Designing a nanobody against a DUF4845 domain-containing protein

The surface this nanobody covers, on a DUF4845 domain-containing protein from an Acidobacteriota bacterium, consists of beta strands and a neighbouring loop. It mixes polar side chains and accessible backbone with a few hydrophobic patches. All structures and outcomes here are computed predictions, plausible but untested by experiment.

Target sequence: MFKKLISLAIFLALAYATVNAGTVYIRYQQFKDAVRETALFAGTKSDDQLKARVMELAQRDNVPLDPEYVHIERVADRVTITASYVEMIKLLPGYERQWQFDIVTR

Starting nanobody: QVQLQESGGGLVQAGGSLRLSCAASGSLSSNNLMGWYRQAPGKQREFVAISAPYALKYAGSVKGRFTISRDNAKNTVYLQMNSLEPEDTAVYYCNVQDGPSEYWGQGTQVTVSA

The two are predicted to dock like this:
Amino acid sequence: MFKKLISLAIFLALAYATVNAGTVYIRYQQFKDAVRETALFAGTKSDDQLKARVMELAQRDNVPLDPEYVHIERVADRVTITASYVEMIKLLPGYERQWQFDIVTR
Amino acid sequence: QVQLQESGGGLVQAGGSLRLSCAASGSLSSNNLMGWYRQAPGKQREFVAISAPYALKYAGSVKGRFTISRDNAKNTVYLQMNSLEPEDTAVYYCNVQDGPSEYWGQGTQVTVSA
């Protein structure tokens, strides 16, 4: 009985952490892919247009992005978009970690 | 091992300001996160603000009133608290995350009187 209760508690804790972290990671991957696509198909869009698109994507994907931490760089005909934000990941009830996510496109 | 030294707490009237400081001693990587949490009597600890290398984050209840900043040369994080309200009364804890490691300060009392 006691050992089974401990094993169940450990399993539930791992499941809780996995769901919470997985949800954040999926949003990160979806947003990262969309930002990468925005940079690839930037064309003649201005930096302001690209930044506005990135902010639109962040809102769509529920990414807590501040415009201050979005940077557009042009070298020759390549566009690089950099975006950074912090999300809270709950690992246990009452225990959380803050995690910075960085996106740097090619 | 990293040790945290907090300062700057105290008693202030509503509408006033305080500045909290937290200095980290020891070795930290360049990708650490430094910030502040608080705990009011009878309540769970709550997030206040955090400074990451390339981003900042504030709790909604303090956004616009509190400003987090850091001095990487001194491994010190600051919390400027303006327009303080009685609801801000709590013990404020410095928090540092460095990879898998996490460090907490001893806490400093902030009391805001009406």
């Amino acid at each position: 009985m006691f050992k089974k209760l401990i094993s169940l508690a450990i399993f539930l804790a791992l499941a809780y952490a996995t769901v919470n972290a997985g949800t954040v990671y999926i949003r990160y991957q979806q947003f990262k892919d969309a930002v990468r696509e925005t940079a690839l198909f930037a064309g003649t869009k201005s930096d302001d247009q690209l930044k506005a698109r990135v902010m639109e994507l962040a809102q769509r994907d529920n990414v807590p992005l501040d415009p201050e931490y979005v940077h557009i760089e042009r070298v020759a005909d390549r566009v690089t978009i950099t975006a950074s934000y912090v999300e809270m990941i709950k690992l246990l009830p009452g225990y959380e970690r803050q995690w910075q996510f960085d996106i740097v496109t090619r | 091992q990293v040790q945290l030294q907090e300062s700057g707490g105290g008693l202030v009237q509503a509408g006033g300001s305080l500045r909290l400081s937290c200095a980290a001693s020891g070795s930290l990587s360049s990708n650490n996160l430094m910030g502040w949490y608080r705990q009011a009597p009878g309540k769970q600890r709550e997030f206040v603000a955090i400074s990451a290398p390339y981003a900042l984050k504030y709790a909604g209840s303090v956004k616009g009133r509190f400003t987090i900043s850091r001095d990487n040369a001194k491994n010190t994080v600051y919390l400027q608290m303006n327009s303080l309200e009685p609801e801000d009364t709590a013990v404020y804890y410095c928090n540092v995350q460095d990879g898998p490691s996490e460090y907490w300060g001893q806490g400093t009392q902030v009391t805001v009187s009406a």

Numbering is sequential along each chain rather than by an antibody scheme. At the start, binder Leu33, Tyr37, Phe47, Ile50 and Gln97 surround target Gln98. CDR2 reaches from target Gln100 to Tyr69, while CDR3 lies beside target Arg97.

Candidate 1. Changing binder Ser101 to Asp, in CDR3, is predicted to be about neutral for binding. Both residues only graze target Arg97, so the new negative charge makes no salt bridge. The starting design remains the current lead.

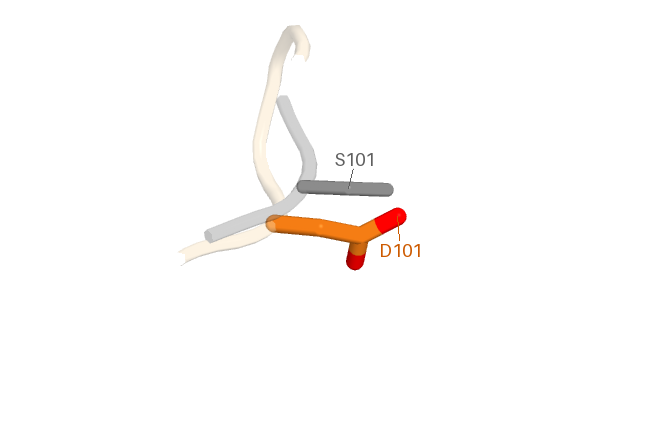
Binder Ser101 to Asp, with the old side chain gray and the new one orange; target residues, blue in close-ups, are too distant to appear here. Here and below, any dashes link polar atoms that lie close in one sampled model; the discussion ignores those that don't recur across predictions.

Candidate 2. For binder Pro53 to Val with Gly99 to Val, the predicted consequence is a large loss. In the lead, Pro53 in CDR2 skims target Gln100, and Gly99 in CDR3 makes a backbone hydrogen bond to target Arg97. The variant has no reliable placement. Branched valine may not fit where glycine does, but either substitution could be responsible.

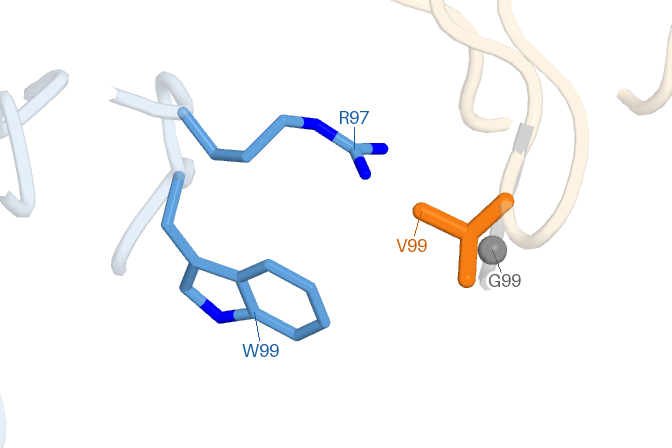
Binder Gly99 to Val, with target Arg97 and Trp99.

Candidate 3. If binder Pro100 is changed to Lys, binding is expected to be badly compromised. This CDR3 proline hardly meets target Arg97, so lost contacts do not explain why no convincing complex emerges. Proline may hold the loop in shape, or lysine may be repelled by the arginine.

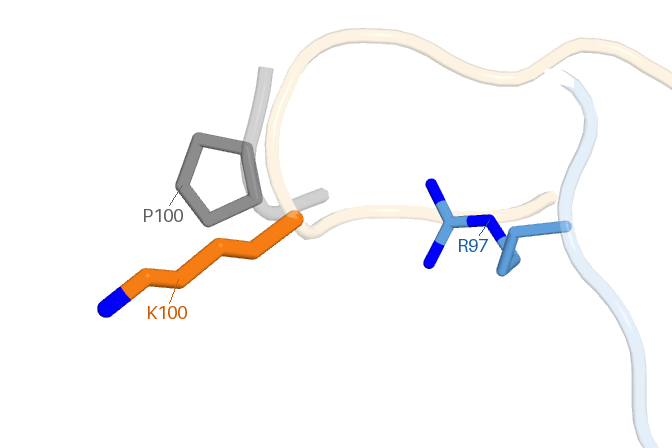
Binder Pro100 to Lys, beside target Arg97.

Candidate 4. With binder Tyr54 to His and Leu56 to Asn, both in CDR2, predicted binding improves. His54 keeps tyrosine's packing and backbone hydrogen bond with target Gln100, adds hydrogen bonds to target Gln100 and Asp102, and rests against that aspartate. Asn56 trades leucine's packing against target Tyr69 for a backbone hydrogen bond, and binder Ser101 gains one to target Arg97. Polar side chains seem to suit this patch, though the credit cannot be divided. Both substitutions go into the current lead.

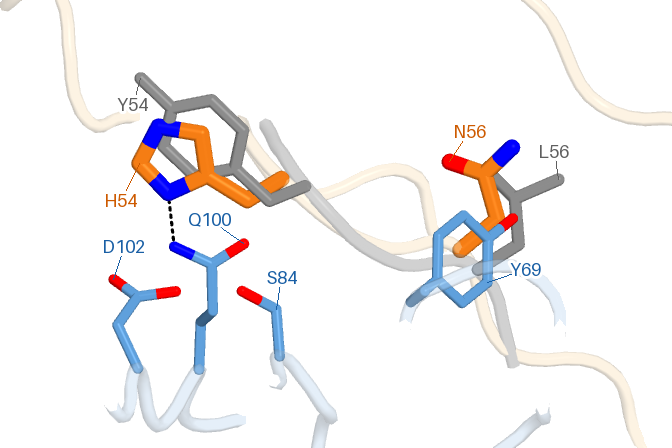
Binder Tyr54 to His and Leu56 to Asn, with target Tyr69, Ser84, Gln100 and Asp102.

Candidate 5. Changing binder Ala55 to Pro is predicted to hurt binding severely. Alanine nestles against target Tyr69, Ser84 and Tyr85 and makes a backbone hydrogen bond to target Gln100. Proline yields no dependable pose, probably because its ring restricts the backbone and removes the amide hydrogen.

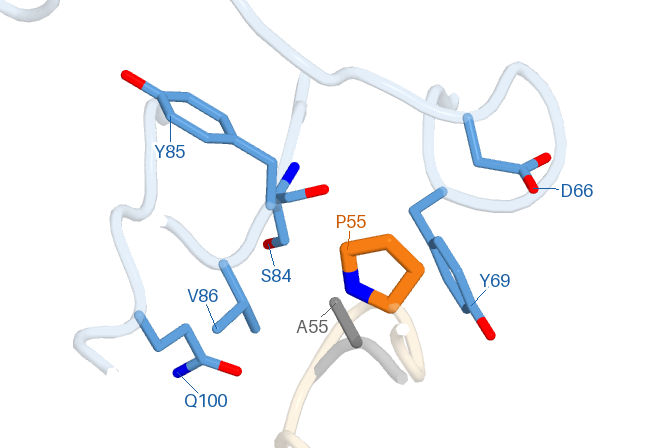
Binder Ala55 to Pro, laid onto the lead's pose, near target Tyr69, Ser84, Tyr85 and Gln100.

Candidate 6. For binder Pro53 to Glu with Lys57 to Arg, the prediction is little difference. Position 53 still only brushes target Gln100. Lys57 lies against target Val86 and hydrogen bonds to target Gln98, whereas Arg57 contacts target Pro64 and Val86, bonds to the Val86 backbone and forms a salt bridge with target Glu87. Binder Tyr37 and Gln97 gain hydrogen bonds, but His54 loses one to target Gln100. The changes may cancel, and the lead stays.

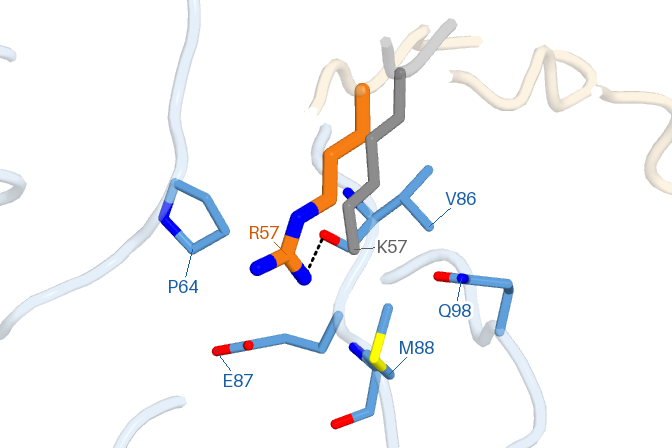
Binder Lys57 to Arg, with target Pro64, Val86, Glu87 and Gln98.

Candidate 7. If binder Ala55 becomes Ile, binding is expected to suffer greatly. Isoleucine extends alanine's packing to target Val86 and Gln100, but the backbone hydrogen bond to Gln100 disappears. Binder Phe47 loses its packing against target Met88 and Gln98, as does binder Lys57 against target Val86. The extra bulk probably wedges the surfaces apart.

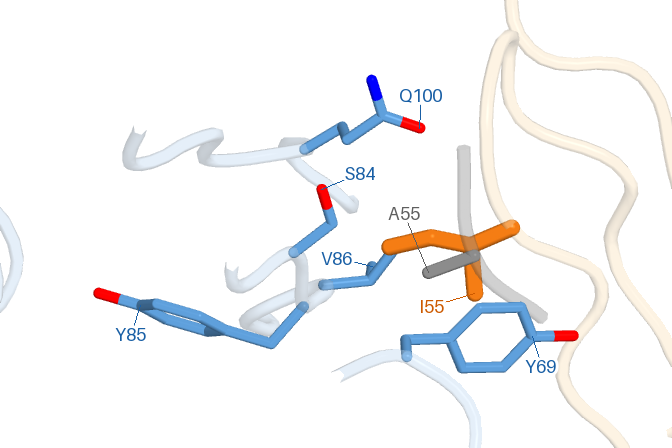
Binder Ala55 to Ile, among target Tyr69, Ser84, Tyr85, Val86 and Gln100.

Candidate 8. With binder Glu102 to Pro, predicted binding deteriorates sharply. In the lead, this glutamate has only glancing contact with target Tyr95, Glu96 and Arg97, yet the variant cannot be placed with confidence. A distorted CDR3 backbone seems a likelier cause than lost contacts.

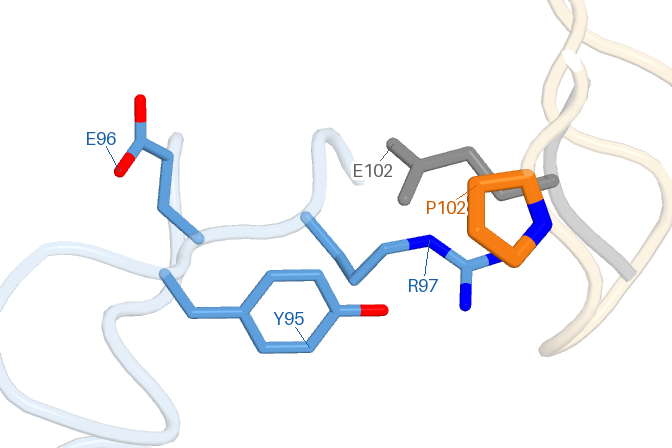
Binder Glu102 to Pro, laid onto the lead's pose, beside target Tyr95, Glu96 and Arg97.

Candidate 9. Changing binder Ala55 to Pro and Glu102 to Gln is predicted to hurt binding badly. Alanine's snug fit and bond to target Gln100 give way to an uncertain pose. Pro55 does this alone, so the result says little about glutamine at the rim of the interface.

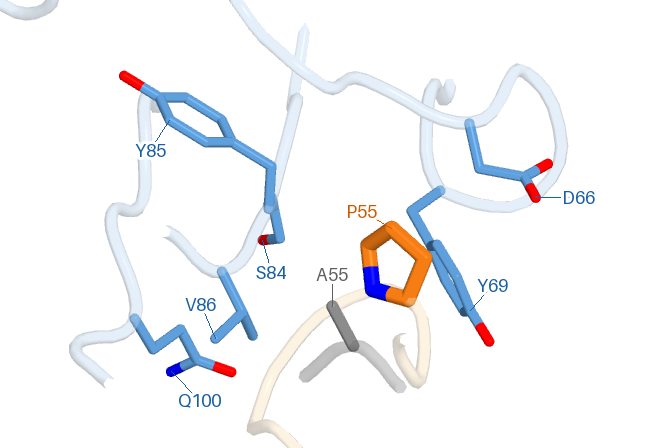
Binder Ala55 to Pro, overlaid on the lead's pose, with target Tyr69, Ser84, Tyr85 and Gln100.

Candidate 10. For binder Leu33 to Phe with His54 to Tyr, the computed consequence is a loss. Phe33 in CDR1 spreads beyond target Gln98 onto Trp99 and Gln100, but Tyr54 gives up histidine's extra hydrogen bonds to target Gln100 and Asp102. Binder Phe47 also leaves target Gln98. The added aromatic packing apparently fails to compensate, though neither substitution is isolated.

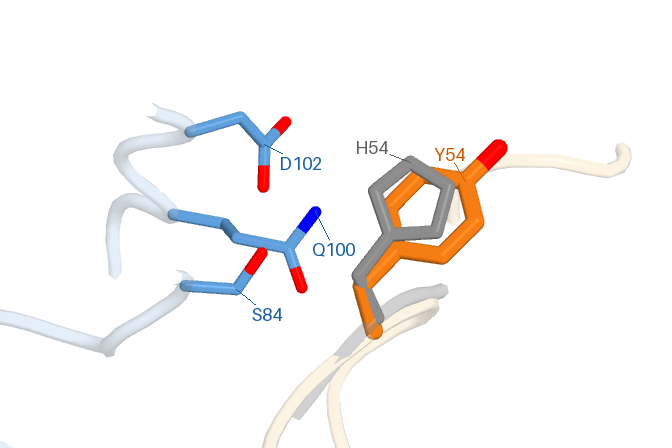
Binder His54 to Tyr, with target Ser84, Gln100 and Asp102.

Candidate 11. If binder Ala52 is changed to Pro, binding is expected to be heavily compromised. Alanine sits against target Gln100, and proline leaves no trustworthy arrangement of the complex. Its ring may bend the stretch of CDR2 that positions binder His54 and Ala55.

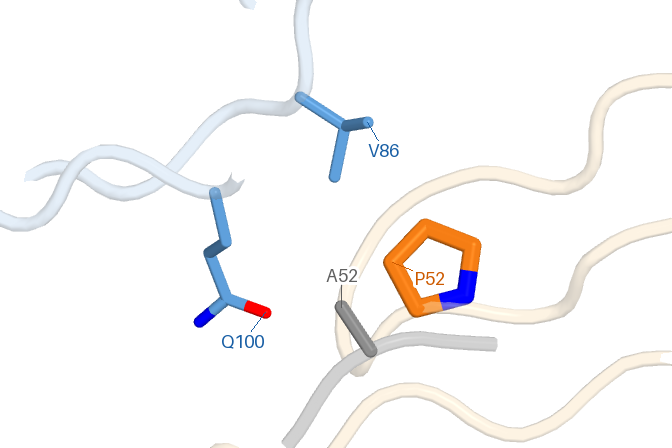
Binder Ala52 to Pro, near target Val86 and Gln100.

Candidate 12. With binder Gln97 to Tyr, modelled binding falls steeply. This CDR3 glutamine lies along target Arg97 and Gln98 and hydrogen bonds to the latter's backbone. The variant finds no clear pose, plausibly because a rigid aromatic ring cannot replace a flexible amide so close to the strand.

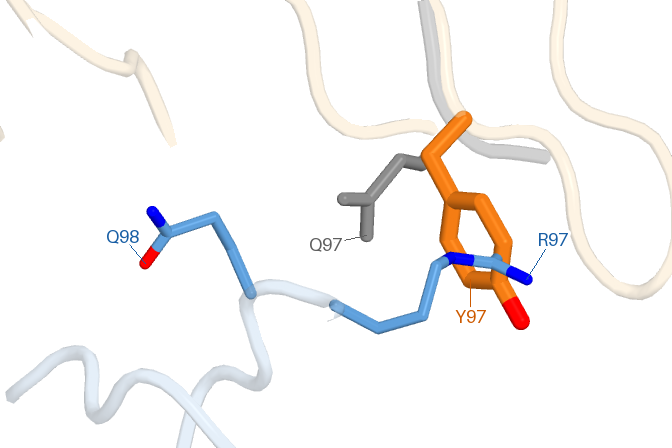
Binder Gln97 to Tyr, laid onto the lead's pose, with target Arg97 and Gln98.

Candidate 13. Changing binder Gly99 to Pro and Ser101 to Val is predicted to hurt binding. Both original residues make backbone hydrogen bonds to target Arg97, and both replacements scarcely reach it. These more constrained residues probably reshape CDR3, though their separate effects are unknown.

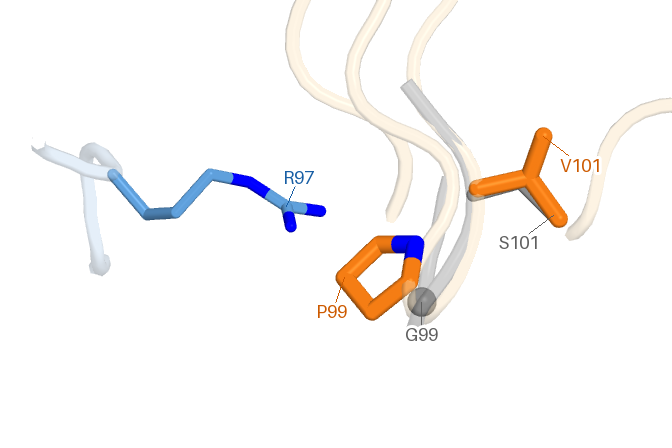
Binder Gly99 to Pro and Ser101 to Val, beside target Arg97.

Candidate 14. For binder Lys57 to Gln, the predicted consequence is a gain. Lysine's packing against target Val86 and bond to target Gln98 give way to hydrogen bonds with the backbone of target Pro64 and Val86. An amide can both donate and accept, which likely suits it to bridging loop and strand. Binder Ile50 gains contact with target Val86, while binder Ser101 loses its bond to target Arg97. This becomes the current lead.

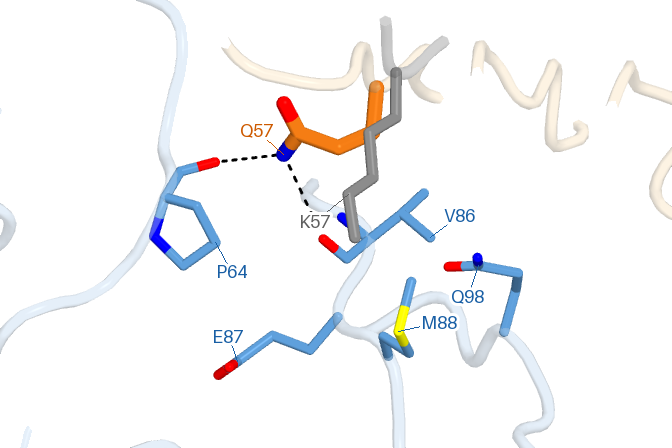
Binder Lys57 to Gln, with target Pro64, Val86, Glu87 and Gln98.

Candidate 15. If binder Ile50 becomes Ser, binding is expected to weaken. Serine hydrogen bonds to target Gln98 but gives up isoleucine's packing against it and target Val86. Binder Tyr37 and Phe47 lose their hold on Gln98, and binder Gln57 loses its bond to target Pro64. Hydrophobic bulk here seems to support the surrounding contacts.

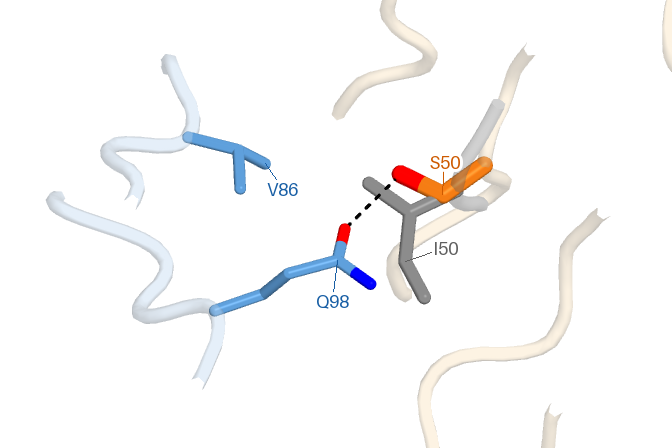
Binder Ile50 to Ser, with target Val86 and Gln98.

Candidate 16. With binder Pro53 to His and Asn56 to Met, predicted binding deteriorates greatly. Pro53 is marginal to target Gln100, whereas Asn56 hydrogen bonds to target Tyr69 through backbone and side chain. No reliable complex results. Losing the amide is a plausible cause, but His53 could also disturb the loop.

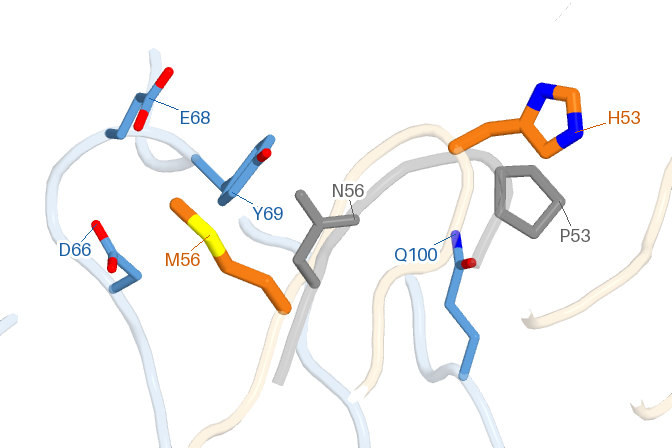
Binder Pro53 to His and Asn56 to Met, with target Asp66, Glu68, Tyr69 and Gln100.

Candidate 17. Changing binder His54 to Arg and Gln57 to Lys is predicted to be roughly neutral. Arg54 keeps the backbone bond to target Gln100 and replaces histidine's other hydrogen bonds with a salt bridge to target Asp102. Lys57 returns to its earlier contacts, and binder Ile50 leaves target Val86. Since lysine fares worse than glutamine in isolation, arginine may be making up the difference. The lead is unchanged.

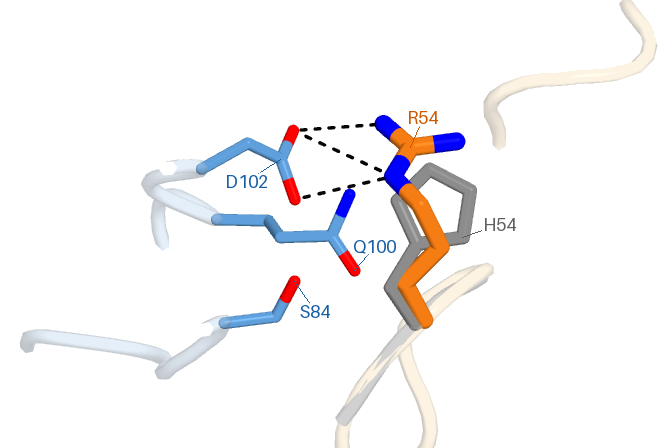
Binder His54 to Arg, with target Ser84, Gln100 and Asp102.

The best design overall is candidate 14, carrying Tyr54 to His, Leu56 to Asn and Lys57 to Gln. It is predicted to bind far better than the start, with a confidently modelled interface.

Final sequence: QVQLQESGGGLVQAGGSLRLSCAASGSLSSNNLMGWYRQAPGKQREFVAISAPHANQYAGSVKGRFTISRDNAKNTVYLQMNSLEPEDTAVYYCNVQDGPSEYWGQGTQVTVSA

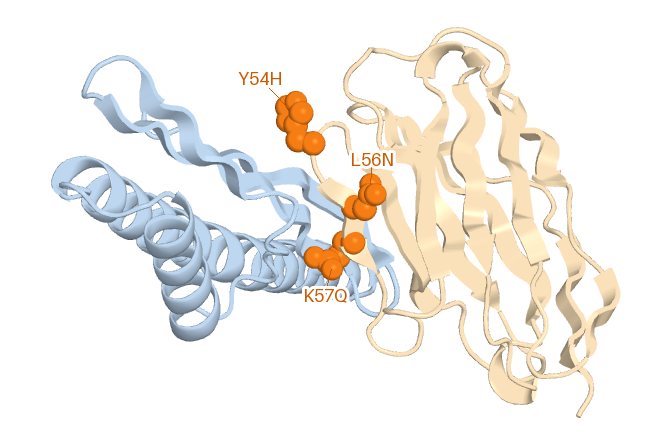
The final complex, with the target pale blue, the binder pale orange and the side chains that differ from the start as orange spheres.

The predictions favor a CDR2 rich in hydrogen bonds: histidine, or perhaps arginine, at binder position 54 facing target Gln100 and Asp102, asparagine at 56 beside target Tyr69, and glutamine at 57 reaching the backbone of target Pro64 and Val86. Around target Gln98, they favor keeping the binder's hydrophobic Ile50 and amide-bearing Gln97, alongside Leu33, Tyr37 and Phe47. Small residues appear to suit the close approaches at binder Ala52, Ala55 and probably Gly99.

They disfavor proline at binder positions 52, 55 and 102, added bulk at 55 or 97, serine at 50 and lysine in place of Pro100. On this surface, extra packing seems to be worth little when it costs the hydrogen bonds that hold the loops against the target.